# Side-chain recognition of an ArnR1-like winged helix-turn-helix protein by an antibody Fv

The target was an ArnR1-like winged helix-turn-helix domain-containing protein from Nitrosopumilus sp.

Target sequence: MANPSFERKGVVKIADNLLIKLFEETKGDECESIKIDDIYSRSIISSNSKDETGLKNNVIQHLNELGDITINPKRTEISITPEGISHYKILKRIREEVK

Starting Fv, numbered sequentially along each chain: VH: EVQLVESGPGLVQPSQSLSITCTVSGFSLSRSEIHWVRQSPGKGLEWLGVIGISGDTNYNAAFISRLSITKDNSKSQVFFKMNSLQPNDTAVYYCDRSAPGGGRLIYWGQGTLVTVSA VL: DVLMTQSPLSLPVSLGDQASISCRSSQTLDKYFYQYGLEWYLQKPGQSPKLLIYKISNRAYGVPDRFSGSGSGTDFTLKISRVEAEDLGVYYCFQGYEYPFTFGGGTKLEIK

In silico complex, binder last:
Amino acid sequence: MANPSFERKGVVKIADNLLIKLFEETKGDECESIKIDDIYSRSIISSNSKDETGLKNNVIQHLNELGDITINPKRTEISITPEGISHYKILKRIREEVK
Amino acid sequence: EVQLVESGPGLVQPSQSLSITCTVSGFSLSRSEIHWVRQSPGKGLEWLGVIGISGDTNYNAAFISRLSITKDNSKSQVFFKMNSLQPNDTAVYYCDRSAPGGGRLIYWGQGTLVTVSA
Amino acid sequence: DVLMTQSPLSLPVSLGDQASISCRSSQTLDKYFYQYGLEWYLQKPGQSPKLLIYKISNRAYGVPDRFSGSGSGTDFTLKISRVEAEDLGVYYCFQGYEYPFTFGGGTKLEIK
């Protein structure tokens, strides 16, 4: 069985990258929608992560619980929220400080 | 500079079809949902349906048998068609740009009044 | 369908009063994956409706802090701490949790 702490780290890594891409592709416009499958696929690739069953749902659920995204009822499209924009700015600052 | 403008016939005879065009500017239809809402004295605000970024639709079940929403991304137009109009379909019809969840109907057109003669 | 029931239908006030508008949904609006909750709209005469509150309590851009939303489950409230003339009009609650999206019947905020 996978260690739960390890699985959460993988989810958070992919979710952070997804949020960054979401901001970049929408330019922070709350009404700009992106297909979930498309941006998730790009986030897996950019995170150099393995895609596993259920991982997409966990990543989207994580972002939704933080309030970073909105999701349509059919779960096919997302956009960034004001909260997500604020979180993006924090992530960008953290990445610049690690350099 | 986001704008939505509804263009409809004004007056419709009973049993006829309604066609409304929503012309948008300041954003791309390939990246936004468009919702349709009407407002009437008898029923207030009613959500009618949505067309998503991929062209997929979800209709209010009360209207699904007579409602069609389509779009042409290259023309920046969304097309609303409703068949078999009756006097109680008299309403102001709106198109709306929104975020995908919660409705969040942020951008409304000015609305177009459609009157179905008694 | 989720039925949204507002009360009162008409709310006469004096300028500077507090105002409170109630909305009840026929089903709980809590769902784990869709935390977009209840919304509130204001429609002034001759205008399209305008989003005031989303996700129960979040003010939309440019909405003054005298507007506040609260509630959970099936019971939701919009409060206006000090009514101004620009606040007059019809208030609608709305659920965007599941299709079909549905509005409440409206509450007219008007001068006594």
């Amino acid at each position: 069985m996978a260690n739960p702490s390890f699985e959460r780290k993988g989810v958070v890594k992919i979710a952070d990258n997804l949020l960054i891409k979401l901001f970049e592709e929408t330019k922070g416009d709350e009404c700009e929608s992106i297909k979930i499958d498309d941006i998730y696929s790009r986030s897996i690739i950019s995170s150099n992560s393995k895609d596993e069953t259920g991982l997409k749902n966990n990543v989207i659920q994580h972002l939704n619980e933080l309030g970073d995204i909105t999701i349509n009822p059919k779960r096919t499209e997302i956009s960034i929220t004001p909260e997500g924009i604020s979180h993006y700015k924090i992530l960008k600052r953290i990445r610049e400080e690690v350099k | 500079e986001v704008q939505l403008v509804e263009s409809g016939p004004g007056l419709v005879q009973p049993s006829q079809s309604l066609s409304i065009t929503c012309t948008v500017s300041g954003f791309s239809l390939s990246r936004s949902e468009i919702h349709w809402v009407r407002q009437s004295p008898g029923k207030g605000l009613e959500w009618l349906g949505v067309i998503g970024i991929s062209g997929d639709t979800n209709y209010n079940a009360a209207f699904i048998s007579r409602l069609s929403i389509t779009k042409d991304n290259s023309k920046s137009q969304v097309f609303f068609k409703m068949n078999s109009l009756q006097p109680n379909d008299t309403a102001v019809y709106y198109c709306d740009r929104s975020a995908p969840g919660g409705g969040r109907l942020i951008y409304w057109g000015q609305g177009t009044l459609v009157t179905v003669s008694a | 369908d989720v039925l949204m029931t507002q009360s009162p239908l008409s709310l006469p006030v004096s300028l500077g009063d507090q105002a409170s508008i109630s909305c009840r949904s026929s089903q709980t609006l809590d769902k784990y994956f869709y935390q977009y909750g209840l919304e509130w709209y204001l429609q002034k005469p001759g205008q399209s409706p305008k989003l005031l509150i989303y996700k129960i309590s979040n003010r939309a851009y440019g909405v003054p802090d005298r507007f506040s939303g609260s509630g959970s489950g099936t019971d939701f409230t919009l409060k206006i701490s000090r009514v101004e003339a620009e606040d007059l009009g019809v208030y609608y609650c709305f659920q965007g949790y599941e299709y079909p999206f549905t509005f409440g019947g409206g509450t007219k905020l008007e001068i006594k």

All structures and binding effects described here were predicted by computation, not measured.

## 1. Heavy-chain G101I

The heavy-chain substitution G101I, in CDR-H3, was predicted to be deleterious. Gly101 had only grazed target Ile71 and Asn72, whereas isoleucine packed against target Thr70 and Ile71. The added contact did not explain the loss; the loop may need the backbone freedom of glycine. The starting design remained the running best.

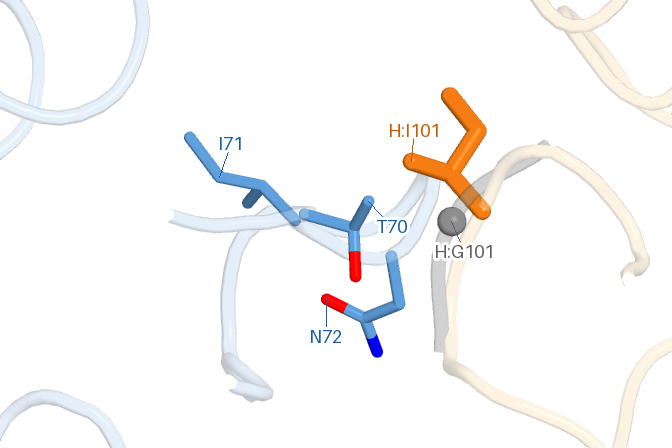
Heavy-chain G101I, with the old side chain in gray, the new one in orange, and target Thr70, Ile71 and Asn72 in blue. In every panel, a dashed line is a polar contact in that particular model; the text follows the consensus of the predictions, so the two can differ.

## 2. Heavy-chain I53E + P100N

With heavy-chain I53E + P100N, predicted affinity was much lower. In CDR-H2, Ile53 had lain against target Ser33, Ile34, Lys35 and Glu77. Glutamate kept only the contact with Glu77, a residue of like charge. In CDR-H3, Asn100 added hydrogen bonds to the target around Ser33, Thr70 and Ser79. Lost packing and repulsion at position 53 plausibly outweighed these, but the substitutions were not separated. Neither was kept.

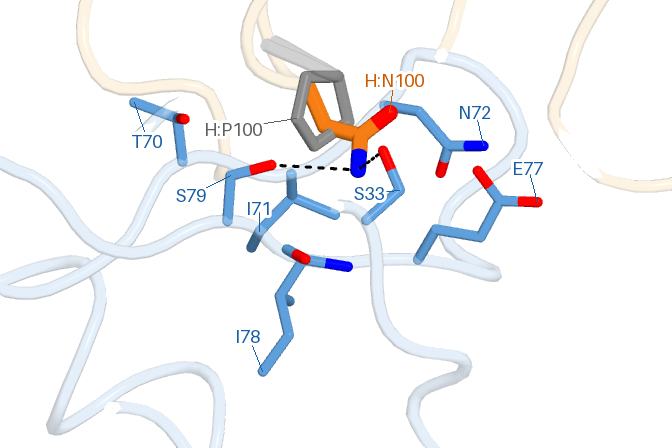
Heavy-chain P100N among target Ser33, Thr70 to Asn72, and Glu77 to Ser79.

## 3. Heavy-chain P100A

Heavy-chain P100A was predicted to stabilize the complex. Pro100 had rested on target Asn72, Glu77, Ile78 and Ser79. Alanine still packed against Glu77 and Ile78, and its backbone now hydrogen-bonded to target Ser33, Thr70 and Ser79. Proline has no amide hydrogen and restricts the main chain, so a small replacement probably let the backbone engage these hydroxyl-bearing residues. This design became the running best.

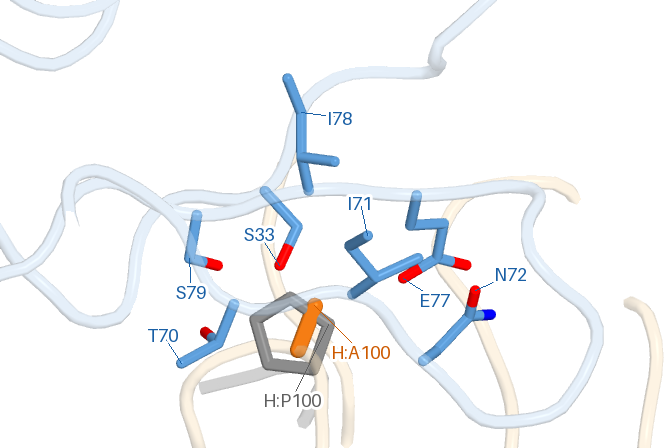
Heavy-chain P100A with target Ser33, Thr70 to Asn72, and Glu77 to Ser79.

## 4. Heavy-chain A100L

Predicted binding was sharply reduced by heavy-chain A100L. Leucine packed more widely, adding target Ser33, Thr70, Asn72 and Ser79, but the backbone hydrogen bonds of Ala100 disappeared. Heavy-chain Arg104 also lost its hydrogen bond to target Thr70. The larger side chain apparently kept the main chain from its polar partners, and Ala100 was retained.

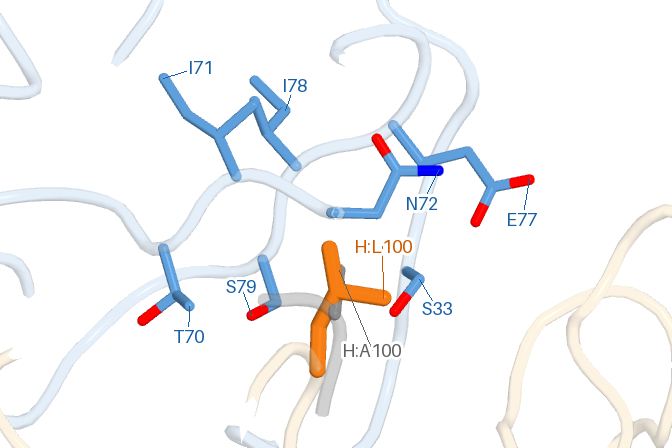
Heavy-chain A100L beside target Ser33, Thr70 to Asn72, and Glu77 to Ser79.

## 5. Heavy-chain R97L

The design carrying heavy-chain R97L was far less likely to bind, by the model. Arg97 of CDR-H3 had formed salt bridges with Asp29 and Glu32 in an acidic target loop and packed against Cys31 between them. With leucine, the Fv could not be placed reliably on the target. This suggested that the charge pairing anchored the complex, and the arginine stayed.

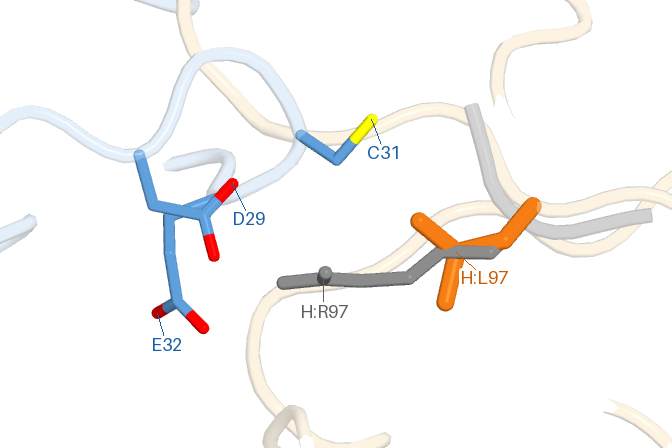
Heavy-chain R97L, superposed on the earlier design's pose, with target Asp29, Cys31 and Glu32.

## 6. Light-chain Y97V

Light-chain Y97V, in CDR-L3, was predicted to be neutral. Tyrosine and valine each made only glancing contact with target Pro73, so the aromatic ring seemed to contribute little at this edge of the interface. The running best kept Tyr97.

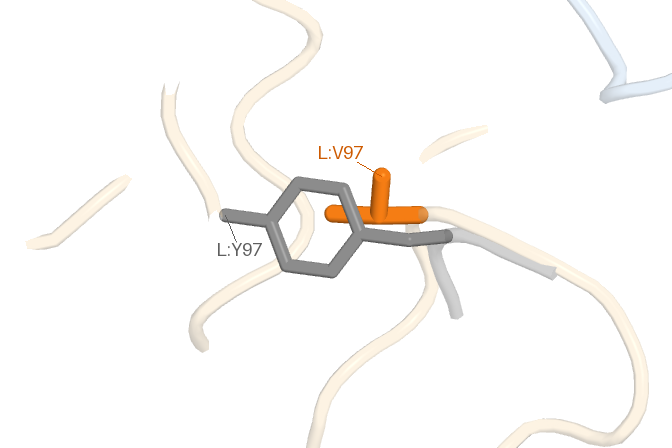
Light-chain Y97V, with no target residue near enough to be drawn.

## 7. Heavy-chain D56E + R97L

Heavy-chain D56E + R97L was predicted to destabilize the complex severely. Asp56 of CDR-H2 had lain near target Glu77, and glutamate preserved its negative charge, while leucine again removed the charge that paired with target Asp29 and Glu32. No dependable binding arrangement emerged. R97L alone had done the same, so the design showed only that D56E did not rescue it. The pair was discarded.

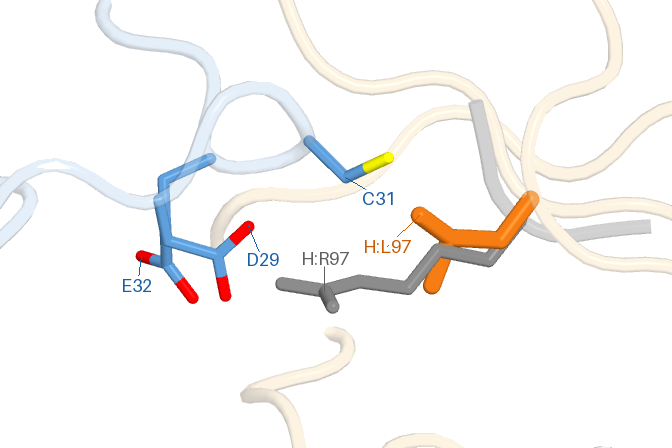
Heavy-chain R97L from this design, overlaid on the earlier pose beside target Asp29, Cys31 and Glu32.

## 8. Light-chain Y54S

Predicted affinity was higher with the light-chain framework substitution Y54S. Tyr54 had brushed target Pro82 and Glu83, and serine made no persistent contact. The new contacts arose in CDR-L1, where light-chain Tyr34 packed against target Glu65 and light-chain Tyr36 against target Thr70 and Thr81. Removing the bulky ring may have allowed that loop to settle onto the target. The design became the running best.

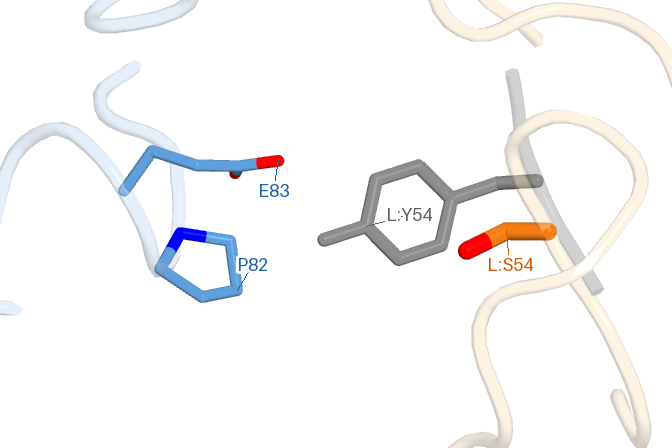
Light-chain Y54S near target Pro82 and Glu83.

## 9. Heavy-chain S98R + A99D

For heavy-chain S98R + A99D, predicted binding was greatly reduced. In CDR-H3, Ser98 had lightly touched target Cys31, and Ala99 had lain just within reach of target Glu30, Cys31, Ser33, Thr70 and Ser79. Neither replacement held a stable contact, and the Fv adopted a different pose. Crowding, or an aspartate close to the acidic loop, could have been responsible, but the effects could not be told apart. Both substitutions were dropped.

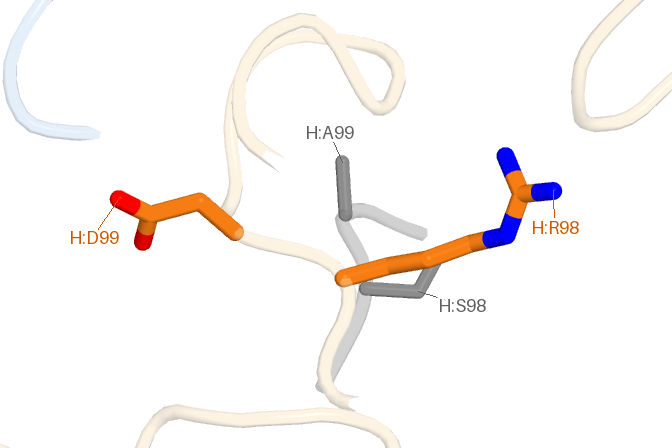
Heavy-chain S98R + A99D, with the old binder laid onto the new pose and no target residue close enough to be drawn.

## 10. Heavy-chain A100V + I106V

Heavy-chain A100V + I106V was predicted to be strongly deleterious. Val100 added packing against target Ile71 and Asn72 and kept the backbone hydrogen bond to Ser79, but lost those to Ser33 and Thr70. The shorter Val106, also in CDR-H3, no longer rested on target Cys31. Heavy-chain Ile53 and Asn58 lost contacts too. The pattern resembled the crowding inferred for Leu100, although either substitution could have contributed. The running best stood.

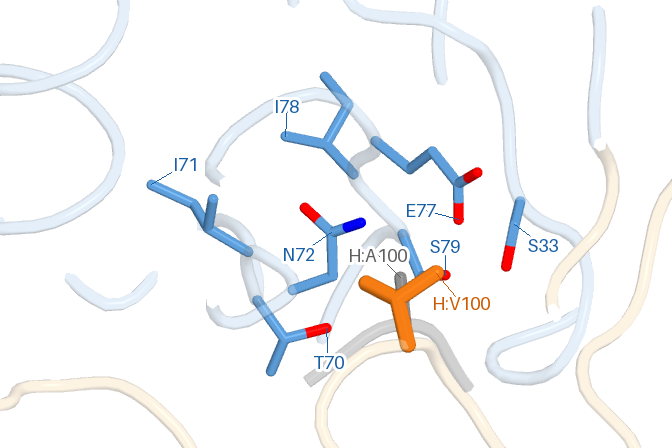
Heavy-chain A100V amid target Ser33, Thr70 to Asn72, and Glu77 to Ser79.

## 11. Light-chain Y36F

Light-chain Y36F lowered predicted affinity. Tyr36 had packed against target Thr70, Thr81 and Glu83 and hydrogen-bonded to Glu83. Phenylalanine, which lacks only the hydroxyl, sustained none of these contacts, and light-chain Tyr34 lost its packing on target Glu65. The hydroxyl therefore appeared to hold the ring in place and perhaps to steady the rest of CDR-L1. Tyr36 was kept.

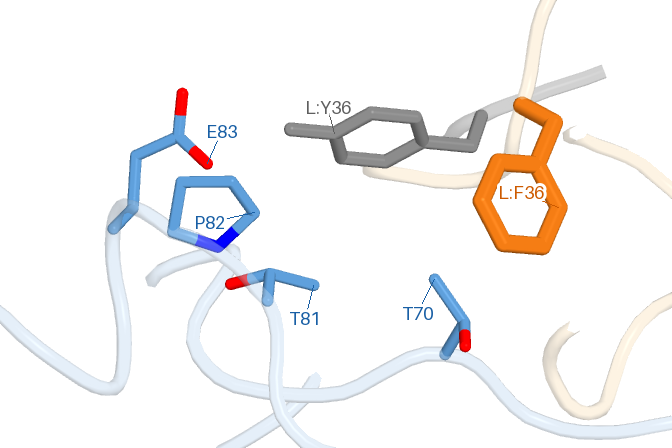
Light-chain Y36F facing target Thr70, Thr81, Pro82 and Glu83.

## 12. Heavy-chain G52V + light-chain F101Y

Heavy-chain G52V + light-chain F101Y was predicted to be beneficial. In CDR-H2, Val52 packed against target Glu77, which glycine had scarcely reached. In CDR-L3, Tyr101 touched target Pro73 more lightly than phenylalanine had. Heavy-chain Arg104 gained a hydrogen bond to the backbone of target Ile80, heavy-chain Asp56 no longer lay close to target Glu77, and heavy-chain Ala100 lost its bond to target Ser33. This design alone could not show which substitution mattered, and both entered the running best.

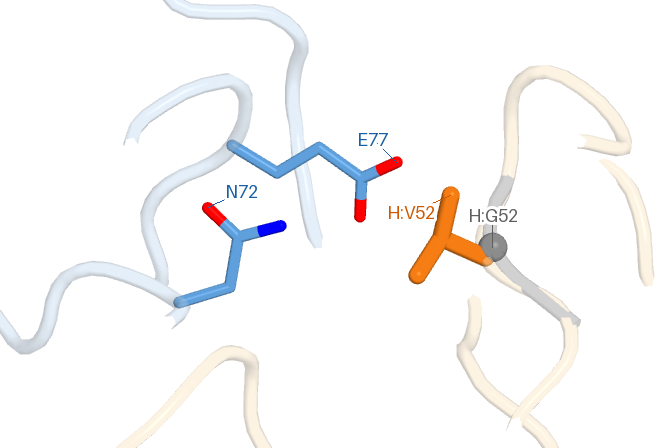
Heavy-chain G52V next to target Asn72 and Glu77.

## 13. Heavy-chain E33Y

With heavy-chain E33Y, in CDR-H1, the Fv was less likely to bind, by the model. Tyrosine removed a like-charge pairing with target Glu77, packed against target Ser33, Asn72 and Glu77, and hydrogen-bonded to Asn72 and Glu77. However, heavy-chain Ser32 and Ile53 lost their hydrogen bonds to target Cys31 and Glu77, respectively, and heavy-chain Asn58 lost its packing on target Lys74. The ring may have made room for itself at its neighbors' expense. Glu33 remained.

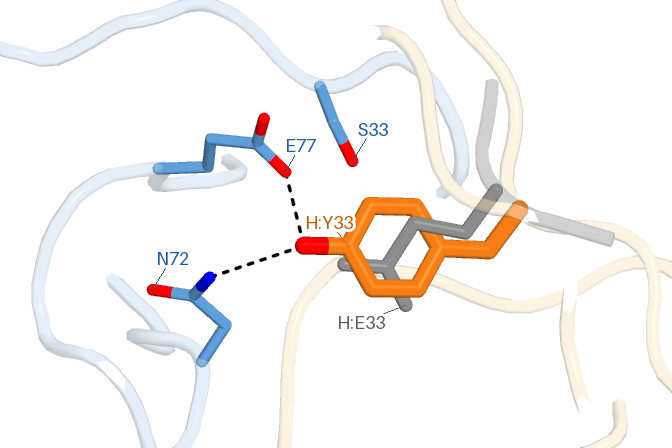
Heavy-chain E33Y with target Ser33, Asn72 and Glu77.

## 14. Heavy-chain G101K + light-chain Y101L

Predicted affinity fell steeply with heavy-chain G101K + light-chain Y101L. Where glycine had skimmed the target, lysine packed across Thr70 to Asn72 and Glu77 to Ser79 and hydrogen-bonded to Ser33 and Thr70. Heavy-chain Arg104 lost its hold on target Thr70 and Ile80, and light-chain Leu101 lost the faint contact with target Pro73. As with G101I, a side chain here may have disturbed CDR-H3, though the light-chain substitution could share the blame. Neither was carried forward.

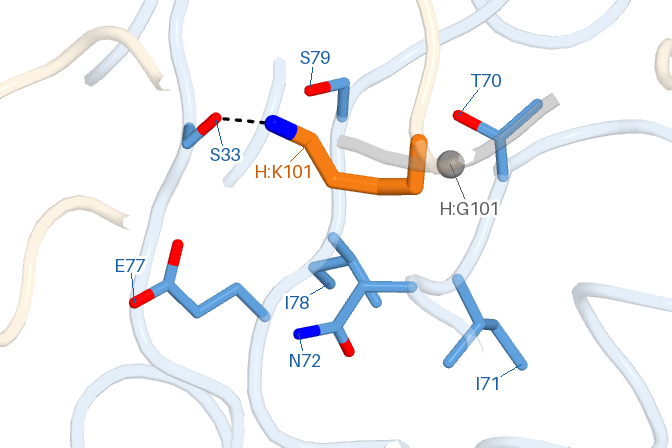
Heavy-chain G101K against target Ser33, Thr70 to Asn72, and Glu77 to Ser79.

## 15. Heavy-chain R97H + light-chain K55R

Heavy-chain R97H + light-chain K55R was predicted to be markedly destabilizing. His97 still packed against target Cys31 but, being shorter and mostly uncharged, formed no salt bridge with Asp29 or Glu32. In CDR-L2, Arg55 failed to reproduce the salt bridge from Lys55 to target Glu83. The pose shifted, and light-chain Tyr36 lost its hydrogen bond to Glu83. Given R97L, the loss of Arg97 was a likely cause, while the cost of K55R alone stayed unknown. The running best was not replaced.

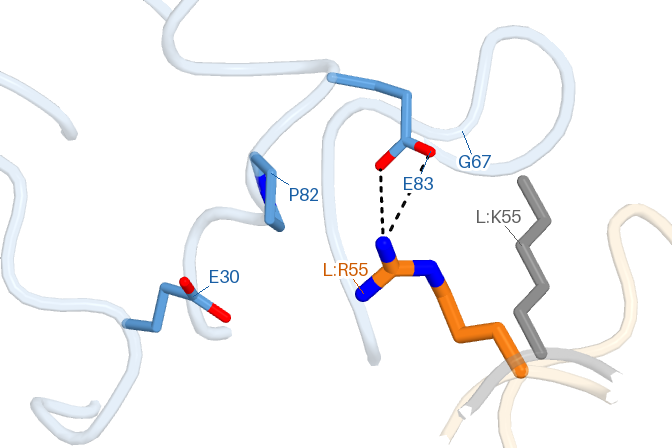
Light-chain K55R with target Glu30, Gly67, Pro82 and Glu83.

## 16. Heavy-chain V52G

Predicted binding was essentially unchanged by heavy-chain V52G, a return to the starting residue. The packing of valine on target Glu77 faded, heavy-chain Glu33 packed there instead, and heavy-chain Asp56 again lay near that like charge. Valine thus seemed dispensable, which pointed to light-chain F101Y as the main source of the gain in design 12, although its slight contact with the target did not explain why. The running best retained Val52.

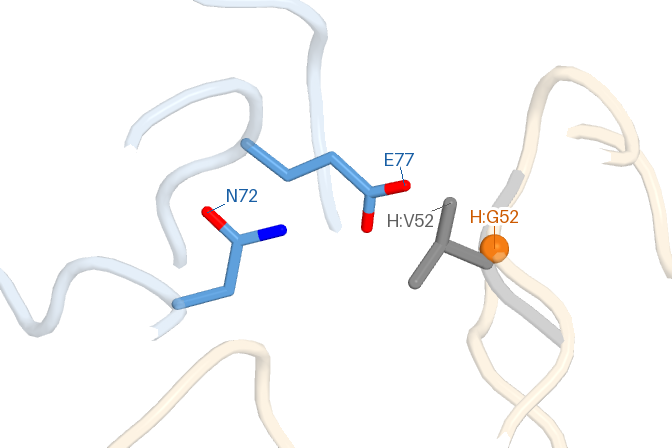
Heavy-chain V52G beside target Asn72 and Glu77.

## 17. Heavy-chain A99Y

Heavy-chain A99Y was predicted to destabilize the complex. Tyrosine packed against target Glu30, Cys31 and Ser79, which alanine had only brushed. Meanwhile heavy-chain Arg97 lost its salt bridge with target Glu32, and heavy-chain Arg104 lost its packing on target Thr70 and its hydrogen bond to Ile80. The ring probably displaced more valuable interactions, so Ala99 was kept.

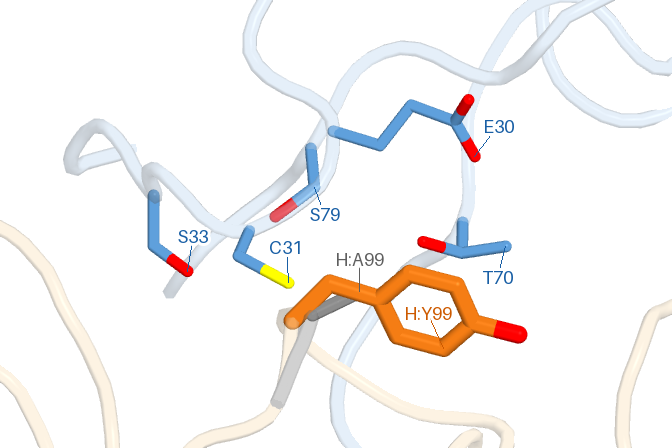
Heavy-chain A99Y among target Glu30, Cys31, Ser33, Thr70 and Ser79.

## 18. Heavy-chain R104E

The charge reversal heavy-chain R104E left predicted affinity far lower. Arg104 of CDR-H3 had formed a salt bridge with target Glu30, packed on and hydrogen-bonded to Thr70, and bonded to the backbone of Ile80. Glutamate lost all of this and placed a negative charge near Glu30. Heavy-chain Arg97 also parted from target Glu32, and light-chain Tyr36 lost its bond to target Glu83. Repulsion and lost contacts together probably loosened the wider interface. The substitution was rejected.

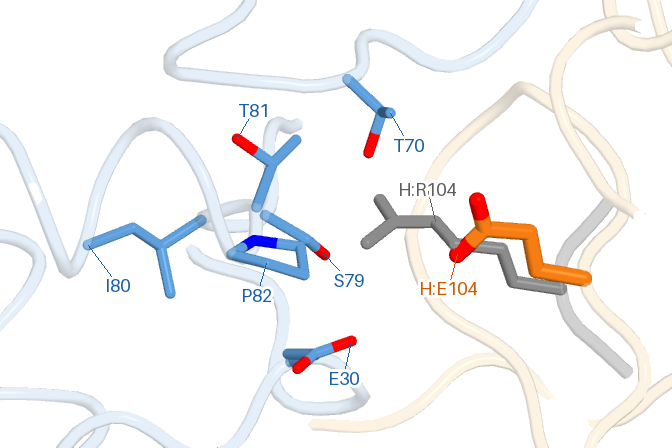
Heavy-chain R104E with target Glu30, Thr70, and Ser79 to Pro82.

## The resulting complex

Design 12 was the best overall, carrying heavy-chain G52V + P100A and light-chain Y54S + F101Y. Its predicted binding was much improved over the start, and its interface was modelled with confidence.

Final Fv: VH: EVQLVESGPGLVQPSQSLSITCTVSGFSLSRSEIHWVRQSPGKGLEWLGVIVISGDTNYNAAFISRLSITKDNSKSQVFFKMNSLQPNDTAVYYCDRSAAGGGRLIYWGQGTLVTVSA VL: DVLMTQSPLSLPVSLGDQASISCRSSQTLDKYFYQYGLEWYLQKPGQSPKLLISKISNRAYGVPDRFSGSGSGTDFTLKISRVEAEDLGVYYCFQGYEYPYTFGGGTKLEIK

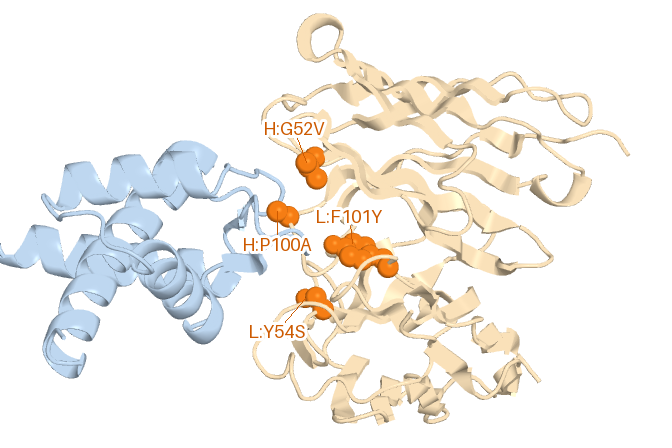
The final complex, with the target in pale blue, the Fv in pale orange, and side chains that differ from the start as orange spheres.

## What the predictions favored

Above all, the predictions favored long, positively charged side chains facing the target's acidic loop: heavy-chain Arg97 for Asp29 and Glu32, and heavy-chain Arg104 for Glu30. Heavy-chain Arg31 also paired with target Glu32, and heavy-chain Ile106 and Tyr107 covered target Cys31, though none of these was tested alone.

Between the CDR-H3 arginines, small residues were preferred. Heavy-chain Ala100 offered its backbone to target Thr70 and Ser79, flanked by Ala99 and Gly101. In CDR-H2, hydrophobic Ile53 lay across target Ser33 to Lys35 and Glu77, while position 52 accepted glycine or valine.

On the light chain, the predictions favored a hydroxyl-bearing ring at position 36 for target Glu83, which also paired with Lys55, and a small residue at framework position 54. Tyrosine appeared preferable to phenylalanine at light-chain position 101, for reasons the contacts did not reveal.

The changes to avoid were removal or reversal of the CDR-H3 positive charges, added bulk at heavy-chain positions 33 and 99 to 101, and probably new acidic residues beside target Glu30 or Glu77. Larger side chains repeatedly gained contacts of their own while predicted binding fell, often with the loss of existing hydrogen bonds or salt bridges.